# Nanobody variants against a dienelactone hydrolase domain-containing protein

## The starting design

The starting design was a nanobody (VHH) set against loops and helices of its target, a dienelactone hydrolase domain-containing protein from rosids. All structures and effects described here were computed, not measured.

Target sequence: MSGPQCCSNPPTINPSSGSGHVEKLGGLDSYVTGFPDSKLAILLVSDIFGFEAPNLRKLADKVAAAGFFVVVPDFLYGDPYAPEDANRPLPVWIKDHGPAKGFEDAKPVLGALRRKGFSAVGAAGFCWGGKVVVELAKHNFIQAAVLCHPSFVTVDDIKDVKVPISILGAEIDHMSPPEVVKQFEEVLTAKSEVKSHVKIFPTVAHGWTVRYNVEDEAAVKCAEEAHQNLLEWFLNHVKGIRSSL

Starting nanobody: EVQLVESGGGLVQPGGSLRLSCAASGFTFSYNYMYWVRQAPGKGLEWVSEISDDGSSKKYPQSVRGRFTISRDNAKNTLYLQMNSLRPEDTAVYYCAKMAGFASPIDDDDFFIVRGQGTLVTVSS

A model of the two together, with the target as the first chain:
């Protein structure tokens, strides 16, 4: 009946979805979309279902349309979580696909972007990808971060963030419950050196931003509200359109 | 703070049975999938069973399927493992666990779980 929220509403994987293409970047197959001549890049770090999820690629194309070069690397090496595998529950799968390895593998991708002339890179992470992105934000590898319904992110992680960060949480979330997201907000509000935004979206559940039924108008609207917040954050903190200078 | 306290381990002969219990506190037990994992001497952690939040779905690796049964009582915040037809290779410390959603993982293998102190099961003649 109900599954763990990280596993809920699994996408139908579609490697041909989206208007971009796949190329190797920093050693990883990566979905890329947008303008190769752009000086501004956004890294999207998937949930446990990987970089071939259609709604994630749709979001990548939307971000690209706002003037960014967008990269969605395959941090899972073609081995996304399979909910139907009775012998490989999430804790077993995650031993093979820990966010710490995602963080290490992101470094060559960011290095390749730098060599291509991208001097400003933001990153957004979804569920599992939220942990990868917060680790990048703690170590100054990116210029701005967005966490969407993150998993495995702790208060101690948030204490160490060094870049502008937006946290988009779900009201119905057992991986990042509202009370925990409010603790993240308290920590970030006390950090005068870091610009932050924290929002808990009512009526939505963990995964809503990228694991929604496209035929459900209400679900699409809820996901699009989060997408708009994500876009505004990157426009302000990577592109600098509403810079506080 | 999350607390998971296992009990019910002991010495049993091959072919015997044991029932393990886990008392849970510090989180909403009924919202969480629960797990049994074990660690045999000199080996890493091995997953033994998963049960869904409402108890409607249960999973086992082939090594224990048909012999072990996971169950839960959400009114008592308690997880159980019934182990039948025990074999010497079932000898291990057994841990009750949940996914580490927002707390730091407590282990040395990157399982991203929180577990208790464990209860020792020894199966020998």
């Amino acid at each position: 009946m109900s599954g763990p929220q990280c596993c809920s509403n699994p996408p139908t994987i579609n490697p041909s979805s989206g208007s971009g293409h796949v190329e190797k970047l920093g050693g990883l197959d990566s979905y890329v979309t947008g303008f190769p001549d752009s000086k501004l890049a956004i890294l999207l770090v998937s949930d446990i279902f990987g970089f071939e999820a259609p709604n994630l690629r749709k979001l990548a194309d939307k971000v690209a349309a706002a003037g960014f070069f967008v990269v969605v690397p395959d941090f899972l090496y073609g081995d996304p979580y399979a909910p139907e595998d009775a012998n490989r529950p999430l804790p077993v799968w995650i031993k093979d696909h820990g966010p710490a390895k995602g963080f290490e593998d992101a470094k060559p991708v960011l290095g390749a972007l730098r060599r291509k002339g991208f001097s400003a890179v933001g990153a957004a992470g979804f569920c599992w990808g939220g942990k990868v992105v917060v680790e990048l934000a703690k170590h100054n590898f990116i210029q701005a971060a967005v966490l969407c319904h993150p998993s495995f992110v702790t208060v101690d992680d948030i204490k160490d963030v060094k870049v502008p960060i937006s946290i988009l949480g779900a009201e119905i979330d057992h991986m990042s419950p509202p009370e925990v997201v409010k603790q993240f907000e308290e920590v970030l509000t006390a950090k005068s050196e870091v610009k932050s935004h924290v929002k808990i979206f009512p009526t939505v559940a963990h995964g809503w931003t990228v694991r929604y039924n496209v035929e459900d108008e209400a679900a699409v609207k809820c996901a699009e509200e989060a997408h708009q917040n994500l876009l505004e954050w990157f426009l302000n903190h990577v592109k600098g359109i509403r810079s506080s200078l | 703070e999350v607390q998971l306290v296992e009990s019910g381990g002991g010495l049993v002969q091959p072919g015997g049975s044991l029932r393990l219990s886990c008392a849970a506190s510090g989180f909403t037990f009924s919202y969480n999938y629960m797990y049994w994992v074990r660690q045999a001497p000199g080996k890493g952690l091995e997953w033994v069973s998963e049960i869904s939040d409402d108890g409607s779905s249960k999973k086992y690796p082939q090594s224990v399927r048909g012999r072990f049964t996971i169950s839960r009582d959400n009114a008592k915040n308690t997880l159980y493992l019934q182990m039948n037809s025990l074999r010497p290779e079932d000898t291990a410390v057994y841990y009750c666990a949940k996914m580490a959603g927002f707390a730091s993982p407590i282990d040395d293998d990157d399982f991203f779980i929180v577990r208790g102190q464990g209860t020792l099961v020894t199966v020998s003649s």

Numbering is sequential along each chain and follows no antibody scheme. Binder Y35, M99, F111 and I113 gathered around target P91, while binder F112 lay against target I94, P99 and F152. Binder G101 and F102, in CDR3, reached target F152 and the P177/V180 patch, respectively. In CDR1, Y31 met target H174 and Y33 met the target's N-terminus. Binder W47, K59 and R65 lined the target stretch from P83 to V92.

Each round was built on, and compared with, the best design so far, called the baseline.

## Round 1: M to Y at position 99

Swapping M to Y at position 99, in CDR3, was predicted to weaken binding greatly. The methionine had nestled against target L90, P91 and F152, whereas the variant could not be placed reliably. A rigid, polar-tipped ring may have fitted this nonpolar site less well than a flexible chain. M99 stayed.

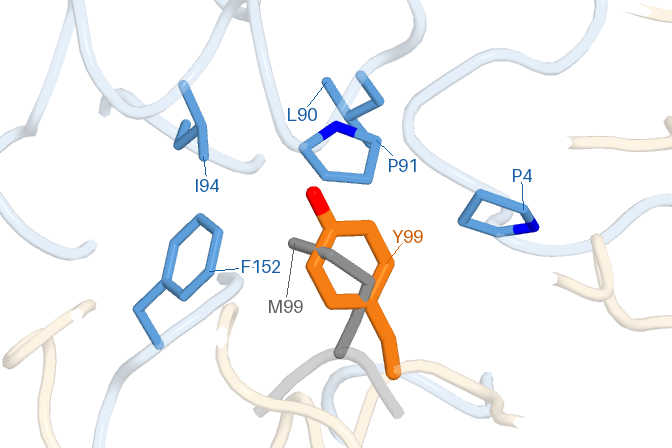
M to Y at position 99 near target L90, P91 and F152, with the old side chain gray, the new one orange and target residues blue. Each close-up shows one of several predicted models, with close polar atoms joined by dashes; only those that persist from model to model count as bonds in the text.

## Round 2: G to N at position 101

Predicted binding was essentially unchanged by G to N at position 101, in CDR3. The glycine had formed a backbone-to-backbone hydrogen bond with target F152, but the asparagine made no lasting contact. Binder F102 also lost target P177, while binder E50 settled against target P89, perhaps in compensation. The baseline kept G101.

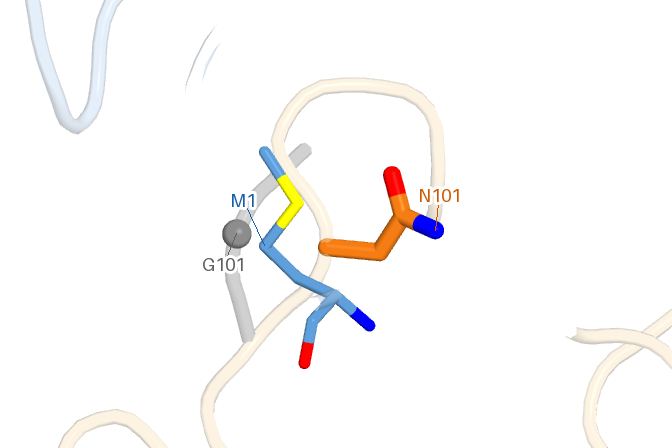
G to N at position 101 near target M1, with the old binder overlaid on the new pose.

## Round 3: F to W at position 102 and S to D at position 104

Together, the CDR3 swaps F to W at position 102 and S to D at position 104 were predicted to weaken binding sharply. F102 had rested on target P177 and V180, and S104 had grazed target T154. No dependable pose emerged, so the larger ring, the new charge or both could have been responsible. Neither swap was kept.

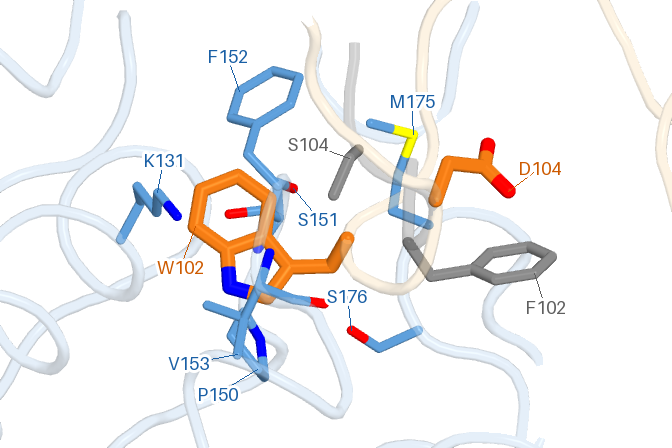
F to W at position 102 and S to D at position 104, overlaid on the earlier pose near target F152, V153 and M175.

## Round 4: Y to F at position 33 and Y to K at position 35

A large weakening of binding was predicted for Y to F at position 33 with Y to K at position 35, both in CDR1. Y33 had lain along target S2 to P4, hydrogen bonding to the S2 and G3 backbone, and Y35 had leaned on target P91. The variant's placement was uncertain. Losing a hydroxyl or bringing a charge beside proline might each have been costly, and both tyrosines stayed.

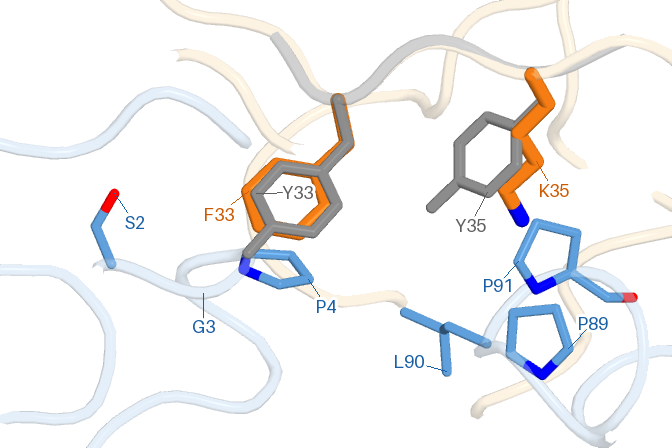
Y to F at position 33 and Y to K at position 35, overlaid on the earlier pose near target S2, G3, P4 and P91.

## Round 5: E to R at position 50

In CDR2, E to R at position 50 was predicted to weaken binding severely. The glutamate had only brushed target P89, and the variant had no trustworthy pose, so the contacts explained little. A longer side chain of opposite charge may have been hard to accommodate. E50 was retained.

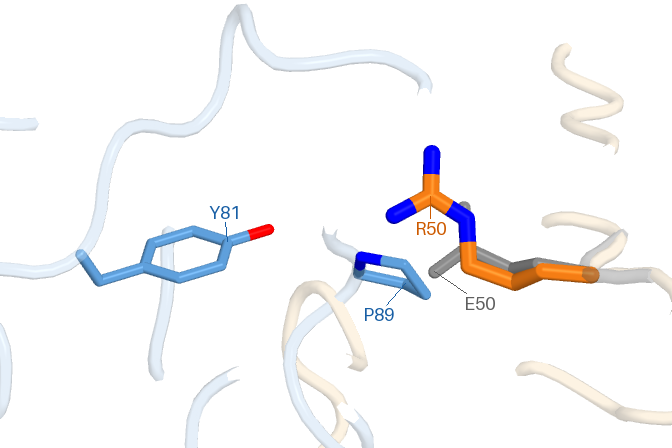
E to R at position 50, overlaid on the earlier pose near target Y81 and P89.

## Round 6: K to H at position 59 and F to L at position 102

Combining K to H at position 59 with F to L at position 102 was predicted to weaken binding. K59, in CDR2, had hydrogen bonded to the backbone of target P83 and touched A86, while F102 had covered target P177 and V180. Histidine has less reach and leucine less surface, but the pose was unreliable and their effects could not be separated. The baseline stood.

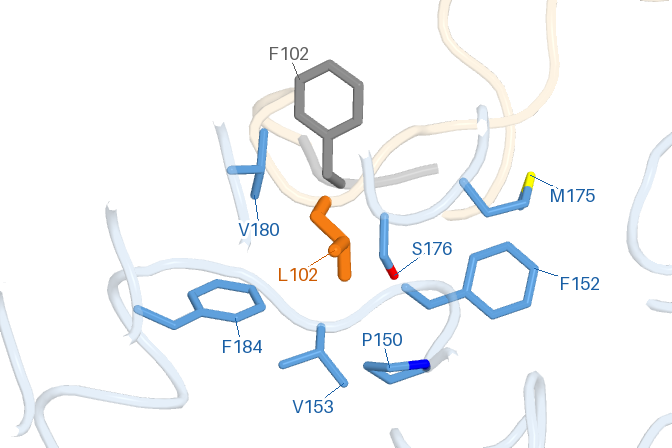
F to L at position 102 near target F152, M175 and V180.

## Round 7: S to Y at position 104 and F to R at position 111

Binding was predicted to weaken greatly with S to Y at position 104 and F to R at position 111. Within CDR3, S104 had skimmed target T154, and F111 had pressed against target P91, V92 and K95. The variant found no convincing placement. Added bulk at 104 or a positive charge near target K95 were possible causes, and both swaps were dropped.

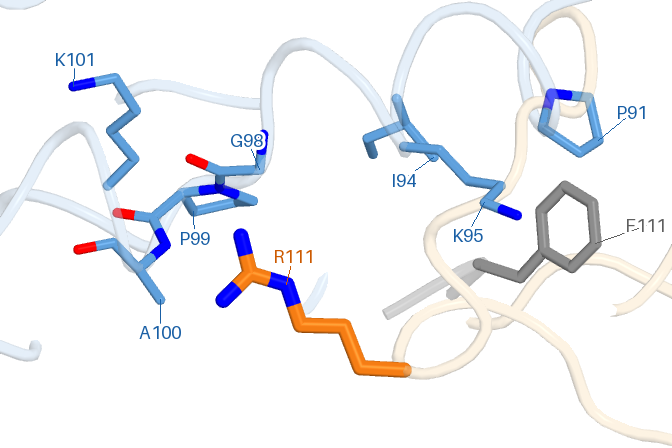
F to R at position 111, overlaid on the earlier pose near target P91, I94 and K95.

## Round 8: D to Y at position 110

Swapping D to Y at position 110, in CDR3, was predicted to strengthen binding greatly. The aspartate had scarcely reached target K95, whereas the tyrosine lay across P91, V92 and K95. Its ring plausibly suited the nonpolar face of this helix, including the hydrocarbon stem of the lysine. The variant became the baseline.

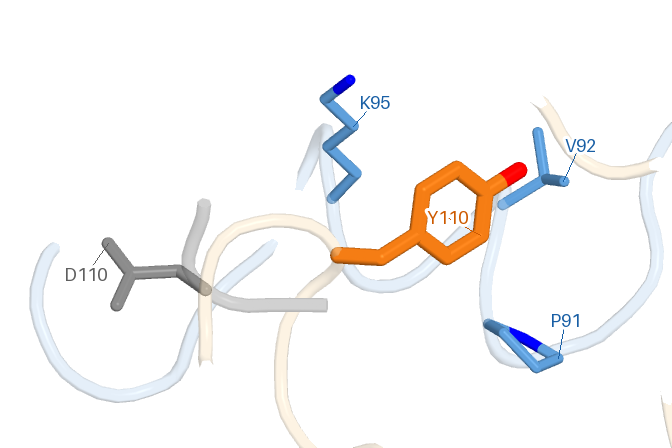
D to Y at position 110 near target P91, V92 and K95, with the old binder overlaid on the new pose.

## Round 9: F to Y at position 102

Stronger binding was predicted for F to Y at position 102. Both rings sat against target P177 and V180, so these contacts did not account for the gain. Tyrosine preserved the aromatic shape, and its hydroxyl may have suited a partly exposed site. Y102 was carried forward.

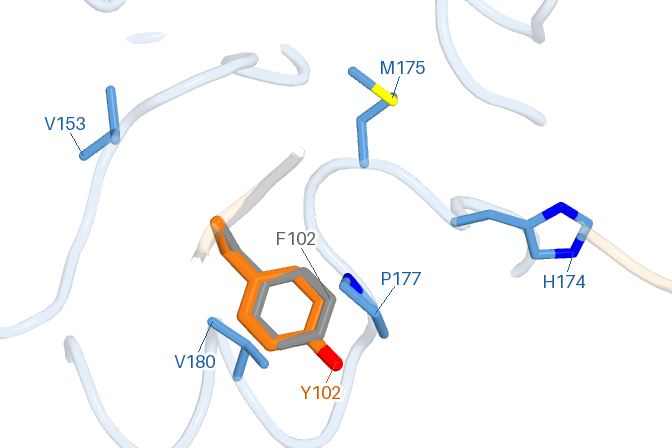
F to Y at position 102 near target M175, P177 and V180.

## Round 10: Y to D at position 110

The reverse swap, Y to D at position 110, left predicted binding about the same. In this baseline the tyrosine rested only on target K95, as did the aspartate that replaced it. The advantage of tyrosine therefore seemed to depend on the rest of the loop, which now included Y102. The baseline retained Y110.

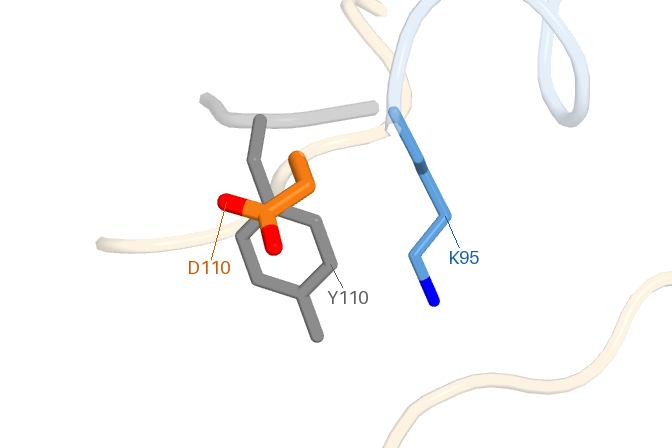
Y to D at position 110 beside target K95.

## Round 11: A to E at position 103 and F to L at position 111

Together, the CDR3 swaps A to E at position 103 and F to L at position 111 were predicted to strengthen binding. Position 103 only grazed target T154, before and after. F111 had leaned on target K95, whereas L111 lightly touched I94 and G98, and binder Y110 regained target V92. The smaller leucine may have let its neighbor settle, but neither swap was tested alone. Both entered the baseline.

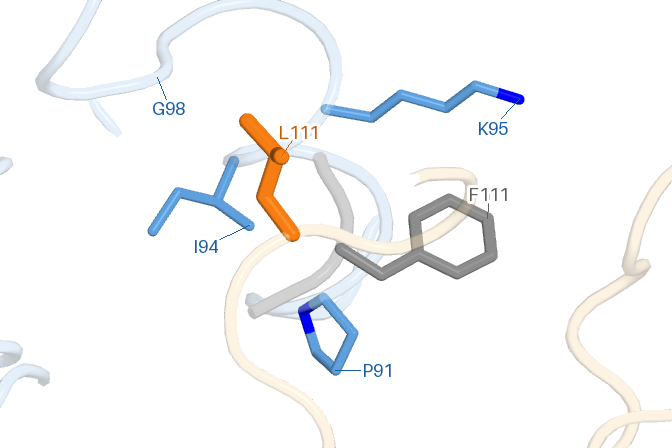
F to L at position 111 near target I94, K95 and G98.

## Round 12: K to P at position 59

The CDR2 swap K to P at position 59 was predicted to weaken binding. Proline kept the contact with target A86 but, having no donor group, lost the hydrogen bond to the P83 backbone. A backbone hydrogen bond from binder Y31 to target H174 also disappeared. These losses probably contributed, and K59 stayed.

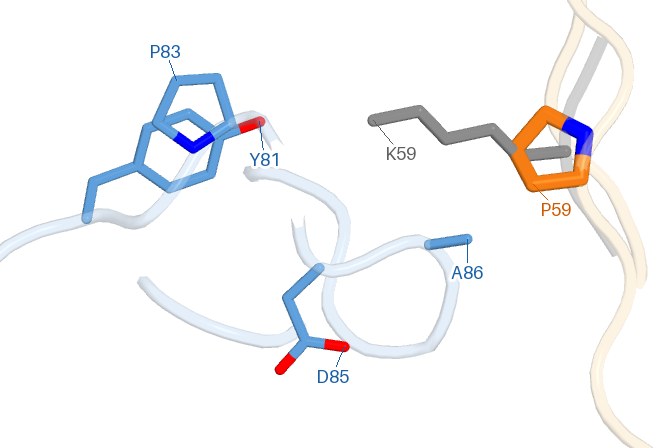
K to P at position 59 near target P83 and A86.

## Round 13: L to K at position 111

Predicted binding weakened with L to K at position 111. The leucine's light touch on target I94 and G98 gave way to no persistent contact. As with arginine in round 7, a positive charge may have been unwelcome on this partly nonpolar surface near target K95. L111 was kept.

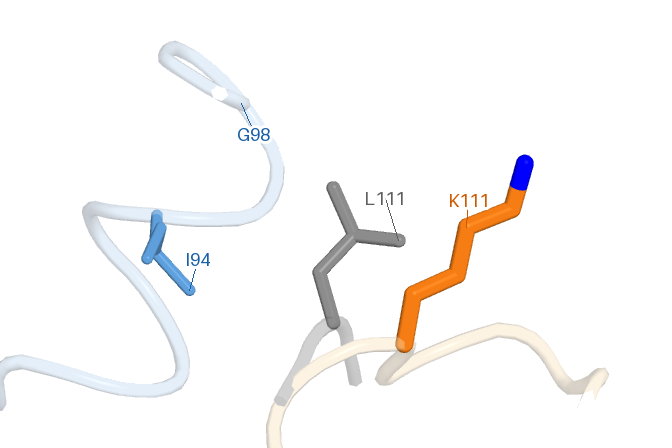
L to K at position 111 near target I94 and G98.

## Round 14: M to F at position 99

Swapping M to F at position 99 was predicted to weaken binding sharply. The ring kept the methionine's contacts with target L90, P91 and F152 and added I94 and M175. Binder L111 gained target K95, but binder Y110 lost target P91 and V92. Taken with round 1, this suggested that an aromatic ring here disturbed the surrounding fit even when it touched more of the target. M99 remained.

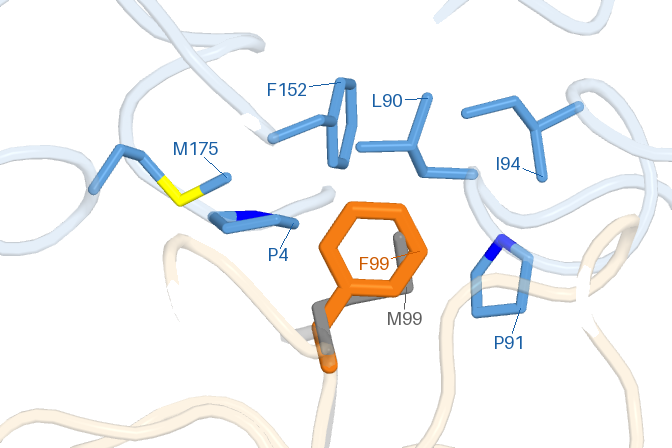
M to F at position 99 near target L90, P91, I94, F152 and M175.

## Round 15: S to G at position 56

No appreciable change in binding was predicted for S to G at position 56, in CDR2. Neither residue engaged the target consistently, which probably explained the indifference. The baseline kept S56.

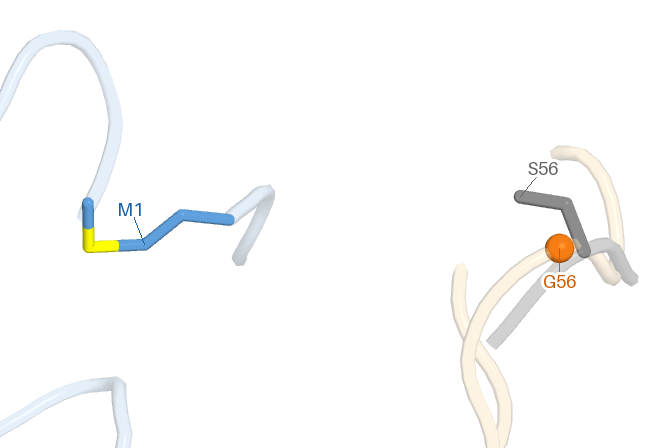
S to G at position 56 near target M1.

## The final design and what the predictions favored

The best design was the baseline from round 11, predicted to bind far more strongly than the start and modelled with a confident interface. It carried F to Y at position 102, A to E at position 103, D to Y at position 110 and F to L at position 111.

Final nanobody: EVQLVESGGGLVQPGGSLRLSCAASGFTFSYNYMYWVRQAPGKGLEWVSEISDDGSSKKYPQSVRGRFTISRDNAKNTLYLQMNSLRPEDTAVYYCAKMAGYESPIDDDYLFIVRGQGTLVTVSS

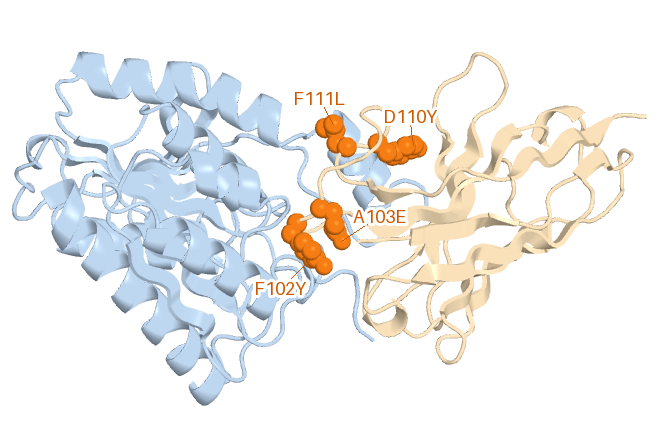
The whole final complex, with the target pale blue, the binder pale orange and side chains that differ from the start as orange spheres.

The predictions favored nonpolar and aromatic coverage of the target's L90 to K95 helix and nearby F152, supplied by binder Y35, W47, M99, Y110, F112 and I113. Around this core, hydrogen bonds linked binder Y31 to target H174, binder Y33 and D53 to the target's N-terminus, and binder K59 and R65 to target P83 and N87. Several of these binder residues were never varied, so their roles rested on the modelled structure alone.

Among the binder positions tested, the preferred side chains were a flexible methionine at 99, a long hydrogen-bond donor at 59 and tyrosine at 102. Tyrosine at 110 helped greatly in one background but was dispensable in another, and leucine at 111 was favored jointly with glutamate at 103. Positions 56 and 101 tolerated the swaps tried. The paired swaps involving 33, 35 and 104 fared poorly, although no single member could be blamed. The clearest things to avoid were aromatic rings at 99, arginine at 50, proline at 59 and a positive charge at 111.